The binder, a nanobody, covers a surface of loops and short helices on the PINIT domain of the human E3 SUMO-protein ligase PIAS1, where hydrophobic side chains lie beside exposed backbone and charged groups.

Target sequence: HLTSALHPVHPDIKLQKLPFYDLLDELIKPTSLASDNSQRFRETCFAFALTPQQVQQISSSMDISGTKCDFTVQVQLRFCLSETSCPQEDHFPPNLCVKVNTKPCSLPGYLPPTKNGVEPKRPSRPINITSLVRLSTTVPNTIVVSWTAEIGRNYSMAVYLVKQL

Starting binder: ELQLVESGGGLVQAGGSLTVSCAASGFSISGNFVGWSRQAPGKERELVAMISPEGYTFYADTVEGRFTISRDNAKNTLYLQMNSLKPEDTAMYYCVALIPGEEADSSDMDAYWGQGTQVTVSG

The two are predicted to dock like this:
Amino acid sequence: HLTSALHPVHPDIKLQKLPFYDLLDELIKPTSLASDNSQRFRETCFAFALTPQQVQQISSSMDISGTKCDFTVQVQLRFCLSETSCPQEDHFPPNLCVKVNTKPCSLPGYLPPTKNGVEPKRPSRPINITSLVRLSTTVPNTIVVSWTAEIGRNYSMAVYLVKQL
Amino acid sequence: ELQLVESGGGLVQAGGSLTVSCAASGFSISGNFVGWSRQAPGKERELVAMISPEGYTFYADTVEGRFTISRDNAKNTLYLQMNSLKPEDTAMYYCVALIPGEEADSSDMDAYWGQGTQVTVSG
């Protein structure tokens, strides 16, 4: 089995609550993406398991409406700055790439810059990874996160089970 | 071209059993959510049973314990074994497959439907 990442859990980091979602569980508490300081390009692996009750919550929330399928109980991946002064908004590390259970996770693209010297912006938001999650109580789900280290900024990641209101 | 073709529907007496089948082409059922929905006259379509890519099965409360979903990945075919049939099980039974959508930054799945097979329970 793939083991969980060996990064310290950062107890003071909190993400802002999202309107229109209820938090059901913290599948991965906010955890630093820090690694040793010798590398600019970083990659790390995280894992989480679902209980039988959580598998049933997700599966029973499946809603097939015409040509689309959604889950109202969802697994959300969130990123933020590792700041403890206030609850943090979603904020992706630079050049973020995510795989869930070896499958690429689609992320918002960078918006084109409109002026010289303005860095492209990436709309950061919670990422609904539910369709990539294994509905299994015996095989953990794996998340591989890669990003570019940024001087003076540290990032954290969390995974939540939520219900859409 | 994605296709789902149901077969095996028919007339059955209450308390009887019936198996319906869905032959899939243009995609692999082993890598996707696949399942069965039904629509009785004058009612909305109801999800009956689903099997996940990993093989986890789940059912509507109204059929749990009586219906069994299964698949044969080598034949790319989905089955629904229906036991202890009741008149309220009368419906058009549709095979459905959920395929990841193409939209960026979306986890939505697109639903593809078969034409359906009629199951009628008399009695």

Numbering runs sequentially along each chain rather than following an antibody scheme. All structures and binding outcomes here are computed, and none is measured.

The binder's CDR1 and CDR2 loops lie around target M62 and L135, while CDR3 reaches from target I64 and C69 to P108 and R125. Each variant is made from, and compared with, the best design so far, called the template.

## Variant 1: position 105

What does D to Y at position 105, in CDR3, do? Computed binding stays about level, and the template stands. The aspartate touches target P108 and forms a salt bridge with R125. Tyrosine gives up that bridge, lies along target S106, L107 and P108, and makes a backbone hydrogen bond with N128. Binder S107 also loses hydrogen bonds, so gains and losses may cancel.

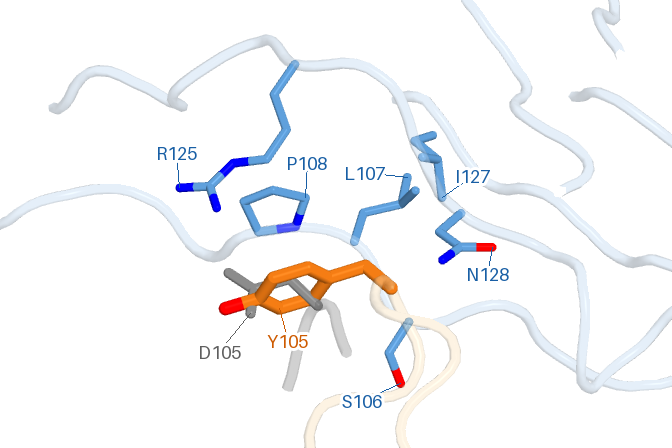
D to Y at position 105 near target P108, R125 and N128, with the old side chain gray, the new one orange and target residues blue. Throughout, dashed lines are the polar contacts of just the one model drawn; the description keeps to bonds found in a majority of the models.

## Variant 2: position 108

How does D to E at position 108, in CDR3, fare? It is predicted to weaken binding and is dropped. The aspartate already sits near the negative target D70, and the longer glutamate presses against both D70 and K68. Charge repulsion may contribute, as may the hydrogen bonds that binder S107 loses to target N128 and S131.

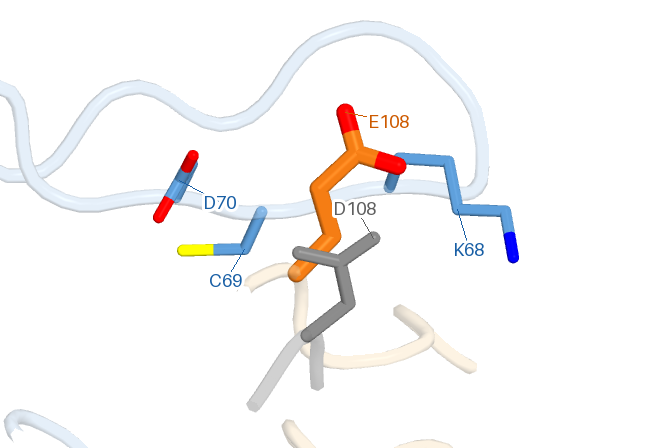
D to E at position 108, with target K68, C69 and D70.

## Variant 3: position 33

What follows from F to Y at position 33, in CDR1? Computed binding goes up, and this variant becomes the template. The ring keeps its contacts with target M62 and L135 and now also reaches F71. No hydrogen bond appears for the hydroxyl, so a fuller fit against this hydrophobic patch is the likelier reason.

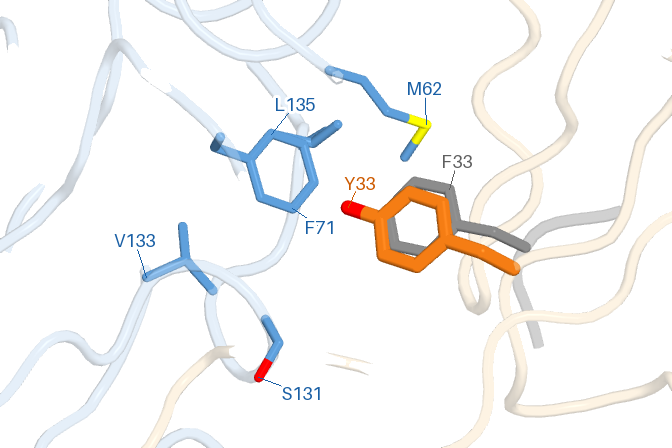
F to Y at position 33, with target M62, F71 and L135.

## Variant 4: positions 104, 107 and 109

What if CDR3 takes A to T at position 104, S to N at position 107 and M to Y at position 109? Predicted binding is much the same, so none is kept. Position 104 stays peripheral. N107 adds hydrogen bonds to the backbone of target S106 and N128. Y109 bonds to target S131 but loses methionine's packing against C69 and F71. The individual effects cannot be separated.

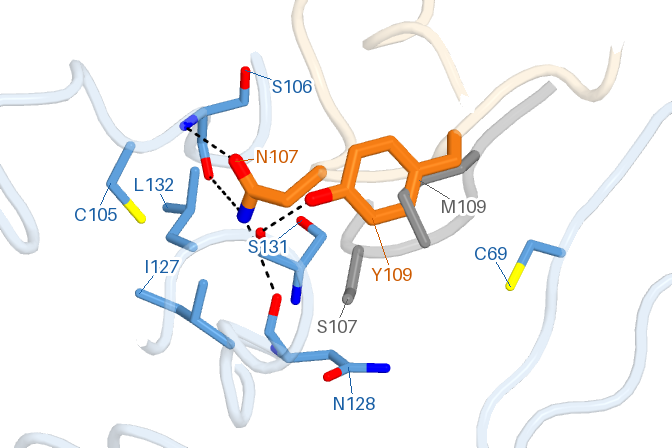
S to N at position 107 and M to Y at position 109, with target C69, S106, N128 and S131.

## Variant 5: position 56

Does Y to F at position 56, in CDR2, matter? The edit is predicted to be tolerated, and the template is unchanged. Either ring rests against target V55 and L135, suggesting that the hydroxyl adds little here.

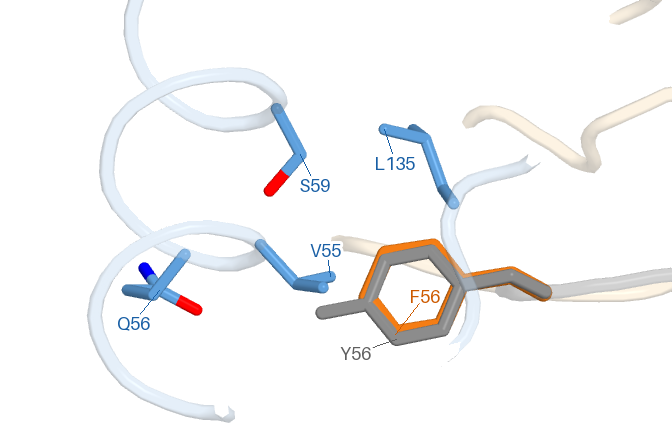
Y to F at position 56, with target V55 and L135.

## Variant 6: position 107

What comes of S to K at position 107, in CDR3? The modelled interaction holds steady, and serine stays. Serine contacts target N128 and S131, whereas lysine lies against D70. Binder D105 loses its salt bridge, but binder E103 gains contact with target C105, S106 and L132, which may compensate.

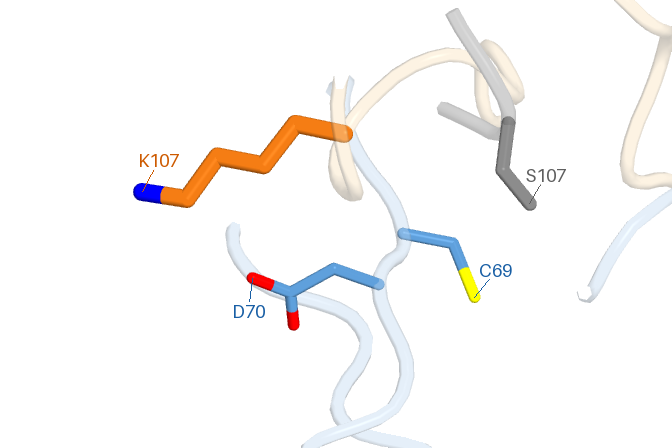
S to K at position 107 near target C69 and D70, with the old binder laid onto the new pose.

## Variant 7: position 105

What happens with D to N at position 105? Computed binding hardly moves, and the edit is set aside. The neutral amide loses the salt bridge but still touches target P108 and R125. New hydrogen bonds to the backbone of target S106, P126 and N128 plausibly make up the difference.

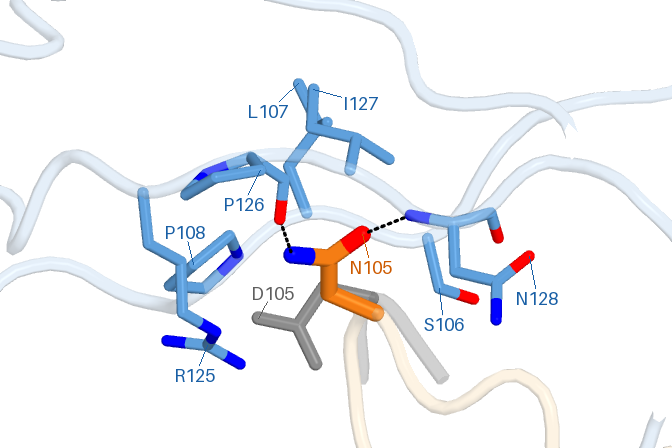
D to N at position 105, with target S106, R125, P126 and N128.

## Variant 8: position 58

How does F to Y at position 58, in CDR2, fare? Predicted binding is far weaker, so phenylalanine stays. It sits against target S59 and M62, while tyrosine leaves M62 for S60. Binder L98 also loses target M62, and binder Y56 loses L135. The polar hydroxyl seems to fit poorly, disturbing packing across the hydrophobic patch.

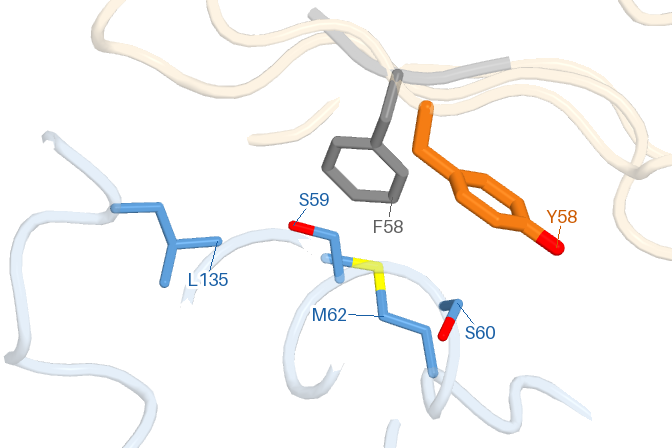
F to Y at position 58, with target S59, S60 and M62.

## Variant 9: positions 52, 54 and 107

What do S to T at position 52, E to D at position 54 and S to N at position 107 do together? The modelled interaction gets stronger, and all three enter the template. In CDR2, position 52 still only grazes target L135, while D54 trades a hydrogen bond to that residue's backbone for a salt bridge with R134. In CDR3, N107 bonds to the backbone of target S106 and N128 and touches L132. Either site could contribute, but no variant isolates these edits.

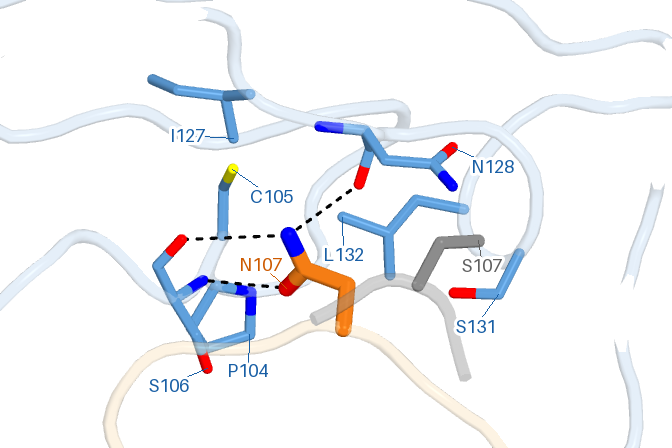
S to N at position 107, with target S106, N128, S131 and L132.

## Variant 10: position 56

What does Y to K at position 56 change? Predicted binding is about equal, and tyrosine stays. Lysine only brushes target V55 and L135, where the ring makes firm contact. Binder L47 gains contact with target I64, but the contacts do not clearly explain why losing the ring costs so little.

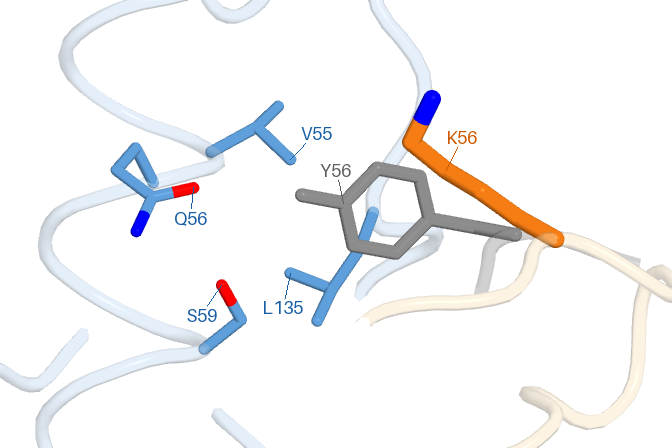
Y to K at position 56, with target V55 and L135.

## Variant 11: position 106

What is the effect of S to Y at position 106, in CDR3? Computed binding goes down slightly, and the edit is dropped. Tyrosine keeps the backbone hydrogen bond to target S106 and adds contact with P104. However, binder D54 loses its salt bridge and binder N107 leaves target L132, which may outweigh the gains.

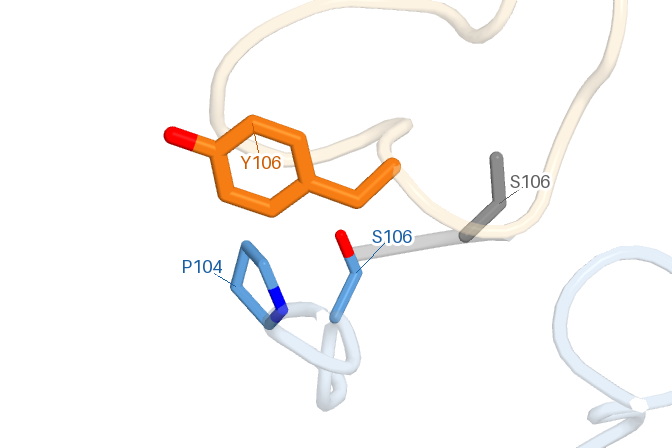
S to Y at position 106 near target P104 and S106, with the old binder laid onto the new pose.

## Variant 12: positions 98, 104 and 106

How does CDR3 respond to L to A at position 98, A to S at position 104 and S to T at position 106? The set is predicted to be tolerated but is not carried forward. Leucine spans target M62, I64 and C69, while alanine reaches only C69. The other edits leave their contacts unchanged. New contacts elsewhere, including binder L47 against target I64, may offset the loss.

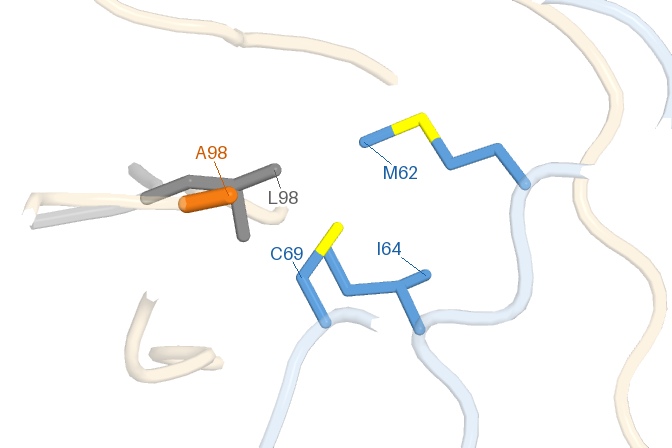
L to A at position 98, with target M62, I64 and C69.

## Variant 13: position 105

Does D to F at position 105 make a difference? Computed binding is essentially unchanged, and the template stands. In this template the aspartate simply rests on target P108. Phenylalanine extends that contact to L107 and G109, but binder D54 loses its salt bridge, perhaps cancelling the benefit.

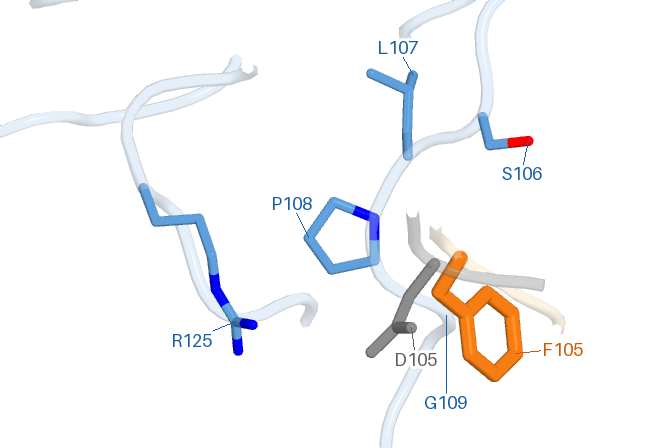
D to F at position 105, with target L107, P108 and G109.

## Variant 14: position 56

What does Y to F at position 56 do in the current template? Predicted binding is slightly weaker, so tyrosine remains. The ring still meets target V55 and L135, but binder F58 and L98 lose target M62, and binder Y33 loses L135. Since the same edit is neutral in variant 5, its small cost probably depends on the surrounding residues.

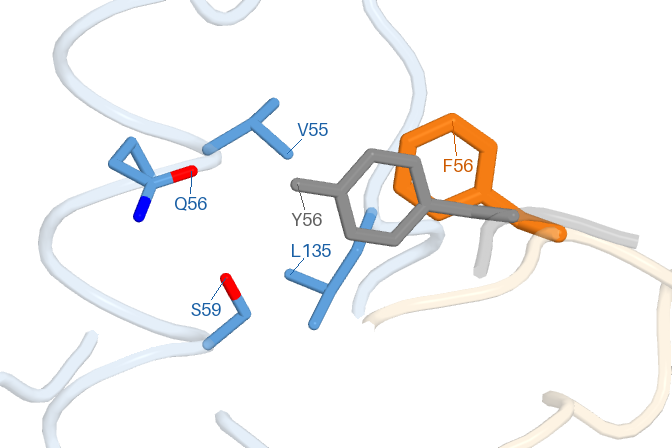
Y to F at position 56, with target V55, S59 and L135.

## Variant 15: position 111

What results from A to V at position 111, in CDR3? It is predicted to strengthen binding slightly, and this variant becomes the template. Valine keeps alanine's contact and backbone hydrogen bond with target T67 and also reaches I64, K68 and C69. Its branched side chain likely fills spare room along this loop, although binder W113 loses a hydrogen bond to target G66.

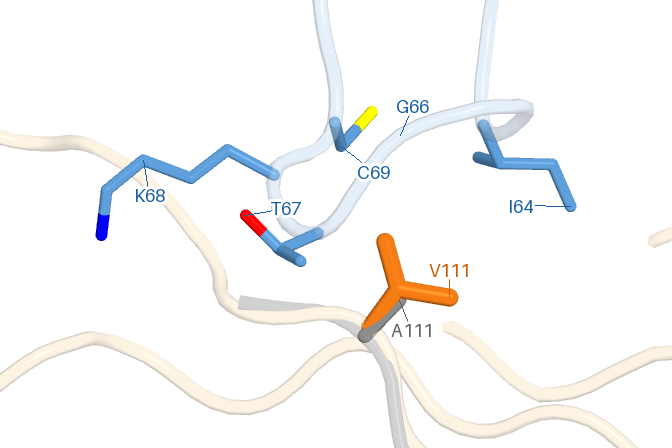
A to V at position 111, with target I64, T67, K68 and C69.

## The resulting design

Variant 15 is the best overall: ELQLVESGGGLVQAGGSLTVSCAASGFSISGNYVGWSRQAPGKERELVAMITPDGYTFYADTVEGRFTISRDNAKNTLYLQMNSLKPEDTAMYYCVALIPGEEADSNDMDVYWGQGTQVTVSG

It carries Y33, T52, D54, N107 and V111. Its predicted binding is far stronger than that of the starting binder, and its interface is modelled with confidence.

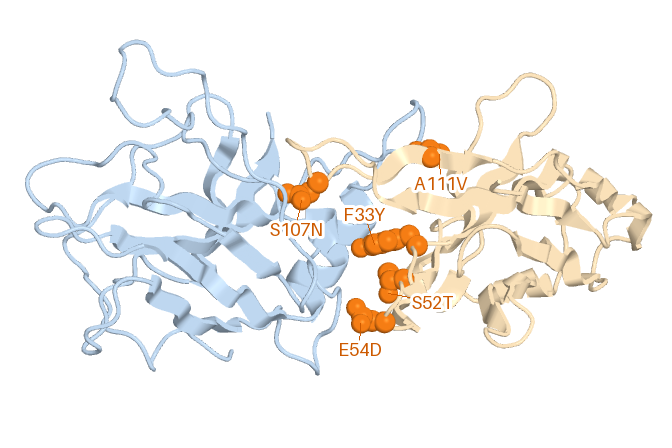
The whole complex, with the target pale blue, the binder pale orange and side chains that differ from the start as orange spheres.

## What this target wants

The predictions favor close hydrophobic packing around target M62, I64, C69 and L135. On the binder, that means tyrosine at 33, phenylalanine at 58 and, more modestly, valine at 111. Binder M50, M109 and W113 also cover this surface, and binder D110 pairs with target K68, though none is tested alone.

At the polar edges, the predictions favor binder D54 and N107 as a set with T52, placing an acid beside target R134 and an amide against exposed backbone. Binder position 105 accepts acidic, amide or aromatic side chains, and 56 is fairly forgiving.

The edits to avoid are tyrosine at binder position 58 above all, then glutamate at 108 beside target D70 and, to a lesser degree, tyrosine at 106.